The target is the bacteriocin immunity protein from Streptococcus.

Target sequence: MIKATKDDFYKHLSAVYNLPKGQISEELKQMILEFAKGLEKEENLYLLASRVNRYTVPELLSFGSRAPKELVNLSTYLLELEKTYRLFAIGLEDL

Starting nanobody, numbered sequentially along the chain: DVQLQASGGGSVQAGGSLRLSCVASQNQLGSGFLGWYRQVPGSQRERVALIFPESASDAGSVEGRFTISRDNAKNSIYLQMNNLKPEDSAVYYCRALDRGRYWGQGTQVTVSS

In silico complex, binder last:
């Protein structure tokens, strides 16, 4: 389980945003930027992870095995945050 | 890995201003999330300003006294620091958030009362 930090979040968002044109949809790219702009004021990074993953999972499914590794890395990071949140919500996480 | 070189530090009296510069060794500053950080000996580094892709400038943190800006033609970012206070004394670093973990040498800022 991992602890959310804004710098780690920014790192993953930036890596996906920097992908060459055409490797992700322009819709996802724009959403990544909007999430990044709101991140500094975000109080619950675990819930933010759930919201971001709503946009990344459909894109990953459309790519299958051809997904850019940066998108896979972002989705993996977000899933680990969501896992930590679920454990916290049921009292199993010592955060 | 992008190598970034910060400069422009020095000594200034409280209330003064300084402008720090950061130049990349490679022409890749314009597409990333870029930030300025500072560190006082014995403490962890803290981010004091962040600029997003497509922005030419952004208000930094630190009570609104710092402003980050970008000049893609010069492959550079800047930190304008106004109304400096002694607690702003630190080594200042610039970084591309998605690339590399090396901080470089930084530039020393010293604010005397």

All structures and changes in binding described here are computed predictions, not measurements.

## Variant 1: F52W

Binder F52, in CDR2, rests against target Y10, A36 and K37. What happens with the larger ring of F52W?

Result: Predicted binding is greatly reduced, and the starting design remains the baseline. No reliable pose emerges, which suggests that tryptophan is too bulky here.

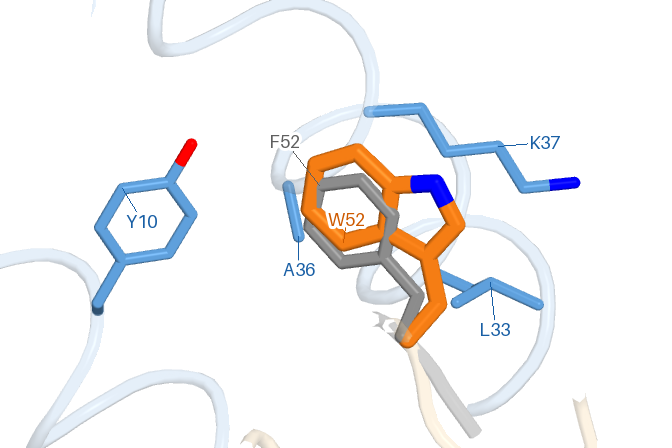
F52W beside target Y10, L33, A36 and K37, with the old side chain gray, the new one orange and target residues blue. Only one of the repeated predictions is pictured each time, with dashes for its possible hydrogen bonds; a bond that most other predictions lack is treated as absent in the text.

## Variant 2: S57I

Binder S57, also in CDR2, has no consistent contact with the target. How does the hydrophobic S57I fare?

Result: This is a better predicted binder and becomes the baseline. I57 only grazes target Y10, K37 and E40. Binder S31 gains a backbone hydrogen bond to target N18, while binder F33 loses contact with target Y10. Extra nonpolar surface may help, though such light contacts hardly explain the gain.

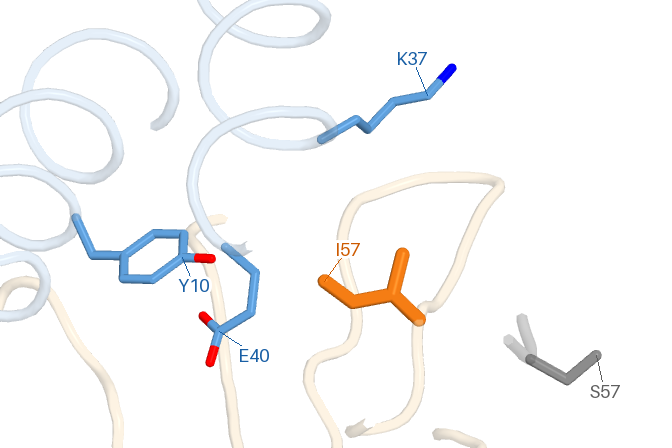
S57I near target Y10, K37 and E40, with the old binder overlaid on the new pose.

## Variant 3: P53F

Binder P53 lies against target Y17. What does P53F do by placing an aromatic ring there?

Result: The mutation is predicted to be strongly deleterious, with no dependable pose. Proline may hold CDR2 in shape, or phenylalanine may simply not fit.

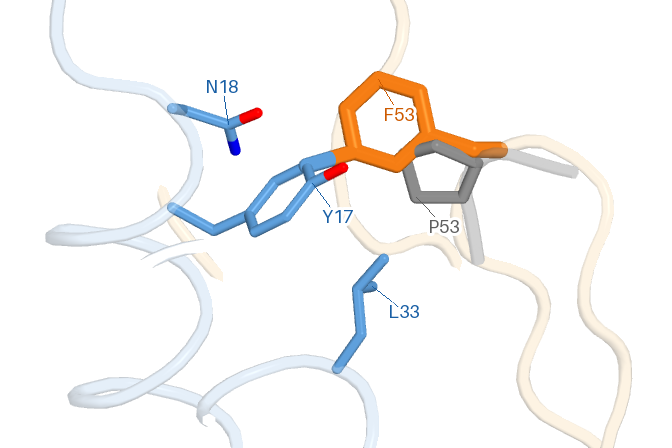
P53F with target Y17, N18 and L33.

## Variant 4: E54D

Binder E54, in CDR2, makes no lasting target contact. Does it matter that E54D shortens the side chain while keeping its charge?

Result: Predicted binding is improved, and E54D joins S57I in the baseline. D54 lies against target K37 and forms a salt bridge with it, although it also approaches the like-charged target E34. Binder F33 gains contact with target L33, and binder I57 with target E40. The backbone hydrogen bonds of binder S31 and F33 are lost, as is the bond from binder D98 to target S14. The salt bridge and added packing probably outweigh these costs.

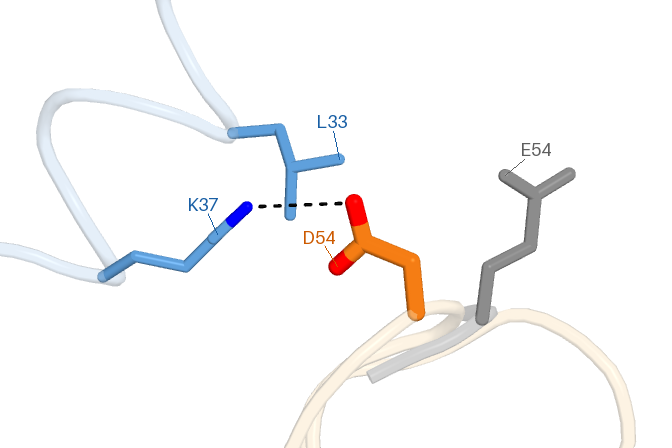
E54D with target L33 and K37.

## Variant 5: D98P

Binder D98, in CDR3, contacts target S14 and A15 and hydrogen-bonds to N18. How does the loop respond to D98P?

Result: The variant is a much poorer predicted binder and cannot be placed with confidence. Proline has no side-chain acceptor for target N18 and may also distort the loop.

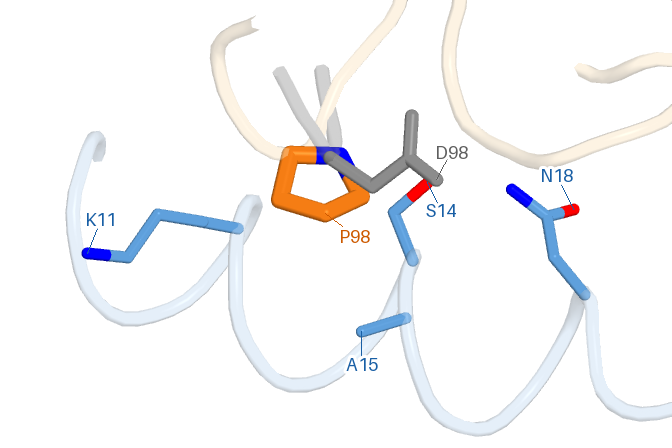
D98P overlaid on the earlier pose, with target K11, S14, A15 and N18.

## Variant 6: F52W

In the current baseline, binder F52 touches target L33 as well as Y10, A36 and K37. What does F52W do in this setting?

Result: Again predicted binding is sharply reduced, without a credible pose. The neighboring mutations apparently make no room for tryptophan.

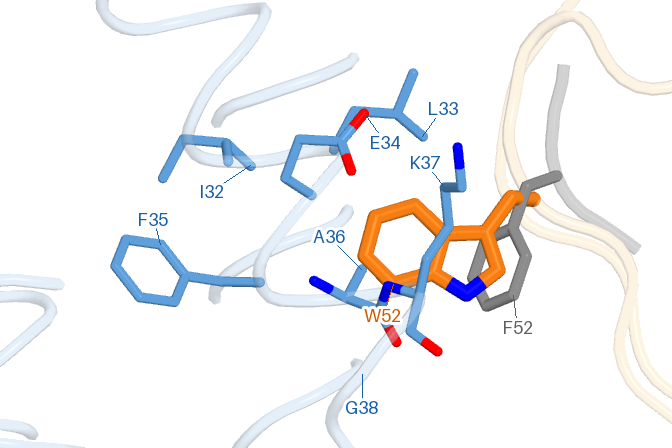
F52W overlaid on the earlier pose, with target residues I32 through G38.

## Variant 7: S55E

Binder S55, in CDR2, only brushes target K37. What comes of adding a negative charge with S55E?

Result: The mutation is predicted to be neutral, so the baseline keeps serine. E55 contacts target K37 and forms a salt bridge, but binder D54 already pairs with that lysine, so another partner may add little.

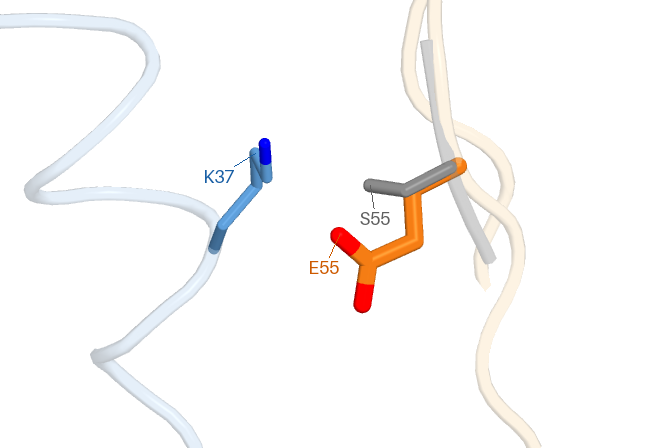
S55E with target K37.

## Variant 8: F33N

Binder F33, in CDR1, nestles among target L13, S14, Y17, L33 and A36. What follows from the small, polar F33N?

Result: Predicted binding is severely reduced, and no trustworthy pose is found. Asparagine probably cannot cover this largely hydrophobic patch.

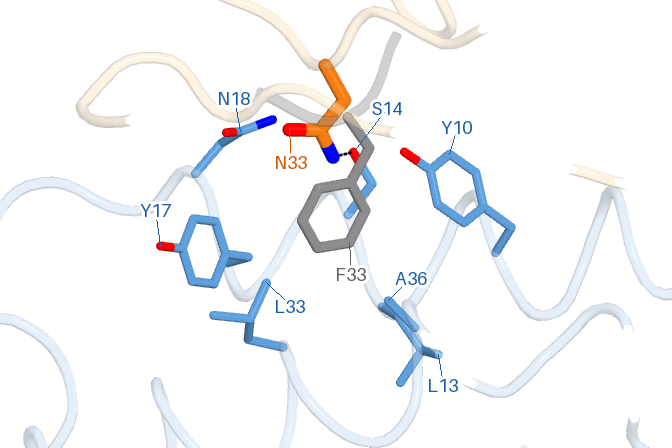
F33N with target Y10, L13, S14, Y17, N18, L33 and A36.

## Variant 9: L50M

Binder L50, in CDR2, leans on target Y10. How does the more flexible L50M compare?

Result: It is a poorer predicted binder. M50 still contacts target Y10, and binder S31 and F33 gain hydrogen bonds, but binder D54 no longer lies against target K37. Branched leucine may seat CDR2 better.

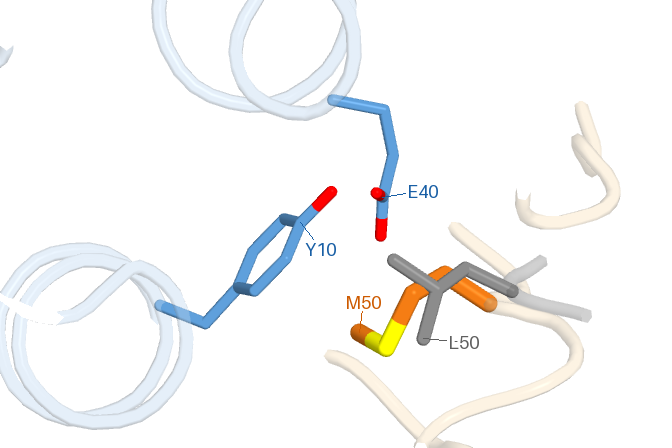
L50M with target Y10 and E40.

## Variant 10: S55D

Binder S55 still sits at the fringe of target K37. What about the shorter acid, S55D?

Result: This mutation is predicted to be deleterious. D55 touches target K37 without forming a salt bridge, and binder D54 loses its packing there. Unlike glutamate, aspartate may crowd its neighbor without a compensating charge pair.

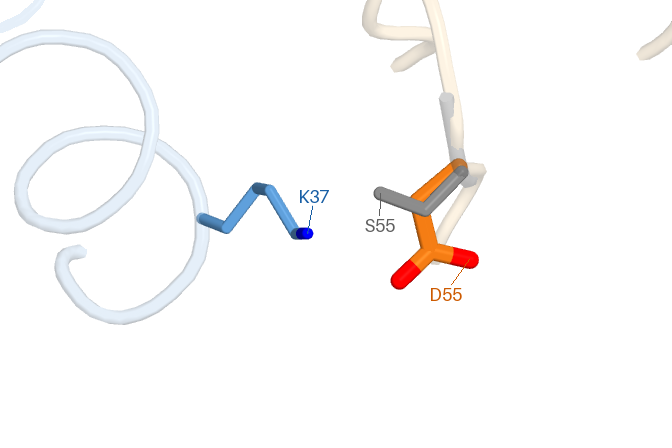
S55D with target K37.

## Variant 11: F33Y

The ring of binder F33 meets target L13, S14, Y17, L33 and A36. What is the effect of the hydroxyl added by F33Y?

Result: The variant is a far poorer predicted binder, with no reliable pose. The patch likely offers neither room nor a partner for a hydroxyl.

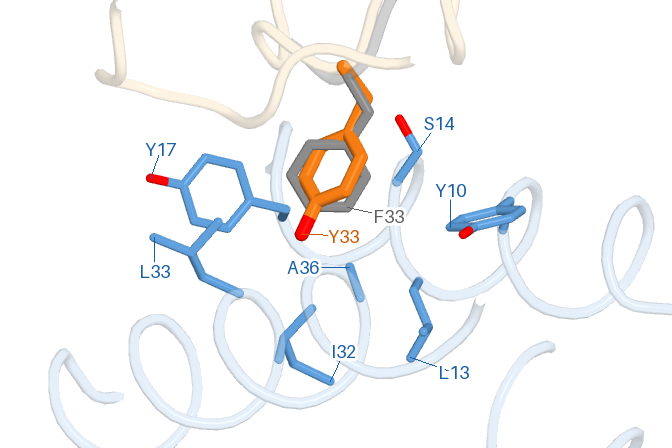
F33Y overlaid on the earlier pose, with target Y10, L13, S14, Y17, I32, L33 and A36.

## Variant 12: D98E

Binder D98 sits against target S14 and A15 and bonds to N18. What changes when D98E lengthens it?

Result: Predicted binding is essentially unchanged, and aspartate stays. E98 keeps those contacts and adds a hydrogen bond to target S14, while binder S31 and F33 also gain bonds. Either acid seems to serve, and the extra bonds bring no clear benefit.

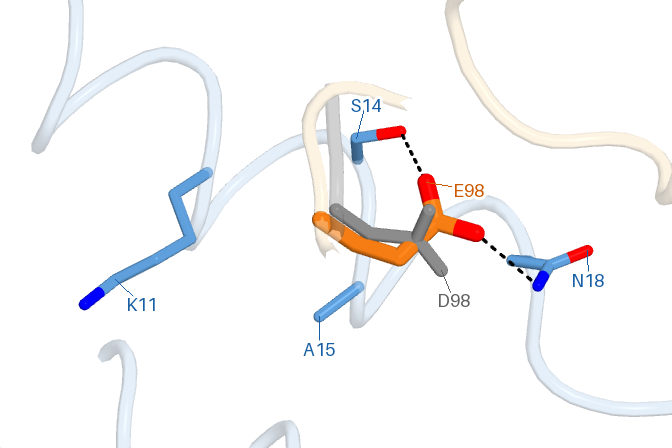
D98E with target K11, S14, A15 and N18.

## Variant 13: S31L

Binder S31, in CDR1, lightly touches target Y17 and N18. Does the bulkier S31L make a difference?

Result: It is predicted to be neutral and is not kept. L31 merely skims target N18, so this position probably contributes little.

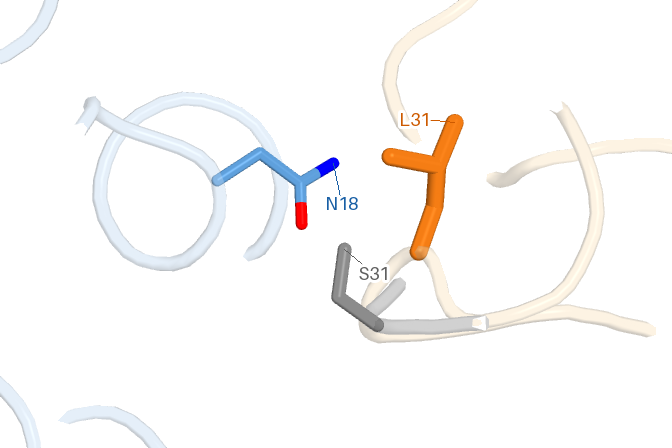
S31L with target N18.

## Variant 14: F52I

Binder F52 spans target Y10, L33, A36 and K37. What happens when F52I trades the ring for a branched chain?

Result: Predicted binding is reduced. I52 keeps the other contacts but misses target Y10. Binder F33 shifts its contact from target L33 to Y10, and binder D54 loses its packing against target K37, although binder S31 gains hydrogen bonds. Isoleucine seems too small to fill the site.

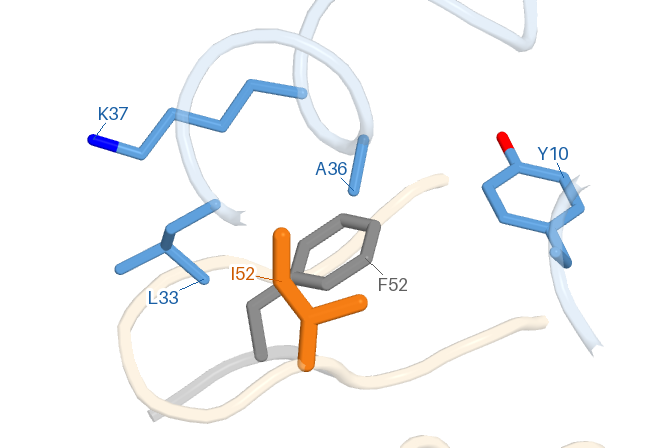
F52I with target Y10, L33, A36 and K37.

## Variant 15: F52Y

F52Y keeps the ring with which binder F52 meets target Y10, L33, A36 and K37. What does its hydroxyl do?

Result: The mutation is predicted to be strongly deleterious. Y52 hydrogen-bonds to the backbone of target A36 but loses Y10. Binder S31 and F33 gain hydrogen bonds, while binder D54 and I57 lose their packing against target K37 and E40, respectively. Accommodating the hydroxyl probably pushes CDR2 out of position.

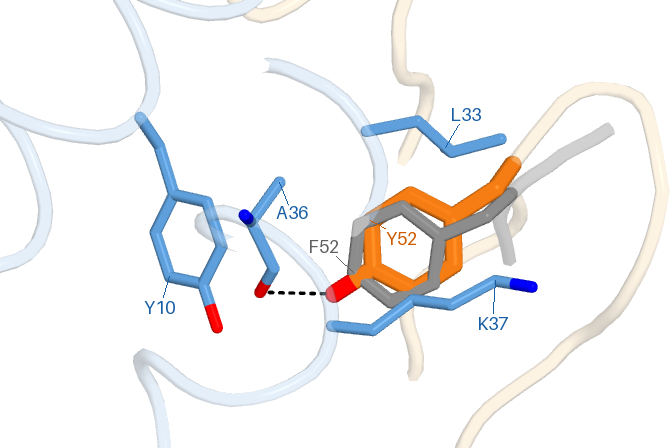
F52Y with target Y10, L33, A36 and K37.

## Variant 16: F33H

Binder F33 covers target L13, S14, Y17, L33 and A36. How does the smaller, polar ring of F33H fare?

Result: Predicted binding is greatly reduced, and the pose is uncertain. Together with asparagine and tyrosine, histidine suggests that this site needs a wholly nonpolar side chain.

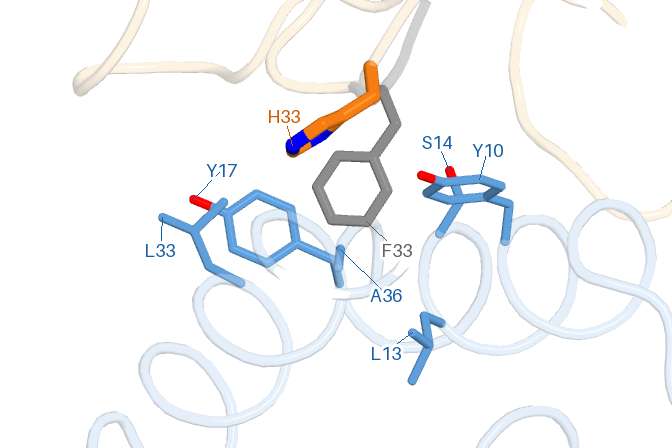
F33H overlaid on the earlier pose, with target Y10, L13, S14, Y17, L33 and A36.

## Variant 17: D98T

Binder D98 contacts target S14 and A15 and hydrogen-bonds to N18. What does the uncharged D98T do?

Result: This is a much poorer predicted binder. T98 only grazes target K11, S14 and N18, and binder R95 now lies near the like-charged target K11. An acid here may both hold target N18 and offset the nearby positive charges.

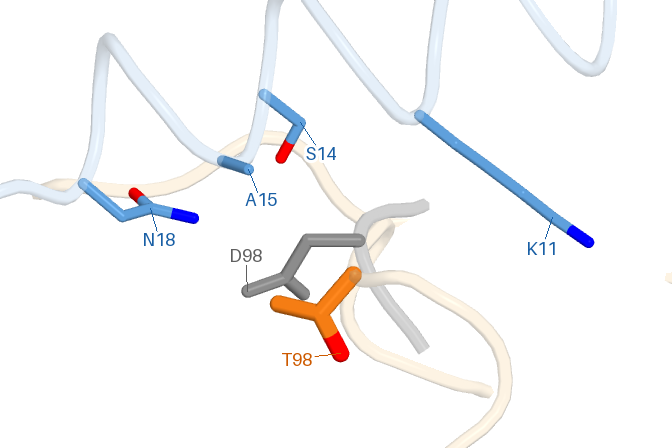
D98T with target K11, S14, A15 and N18.

## What the target wants

The best design is variant 4, carrying E54D and S57I. It is a far better predicted binder than the start, with a moderately confident interface.

Final sequence: DVQLQASGGGSVQAGGSLRLSCVASQNQLGSGFLGWYRQVPGSQRERVALIFPDSAIDAGSVEGRFTISRDNAKNSIYLQMNNLKPEDSAVYYCRALDRGRYWGQGTQVTVSS

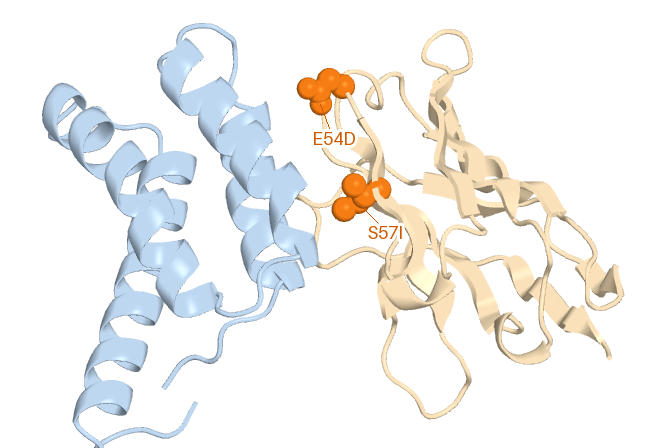
The final complex, with the target pale blue, the binder pale orange and the mutated side chains as orange spheres.

The predictions favor a closely fitted nonpolar core against the target's helices. Phenylalanine is preferred at binder positions 33 and 52, with L50 against target Y10 and P53 against target Y17. Around that core, they favor binder D54 pairing with target K37, binder I57 beside target E40, and either acid at binder position 98 bonding to target N18.

Other binder contacts persist but are untested: Y37 hydrogen-bonds to target D7, R47 forms salt bridges with target D7 and E40, and L97 rests on target Y10.

The predictions argue against polar groups at binder position 33, a change of size at 52, replacing the acid at 98, and aspartate at 55. Extra hydrogen bonds or salt bridges do not by themselves improve predicted binding, particularly when they come at the expense of packing.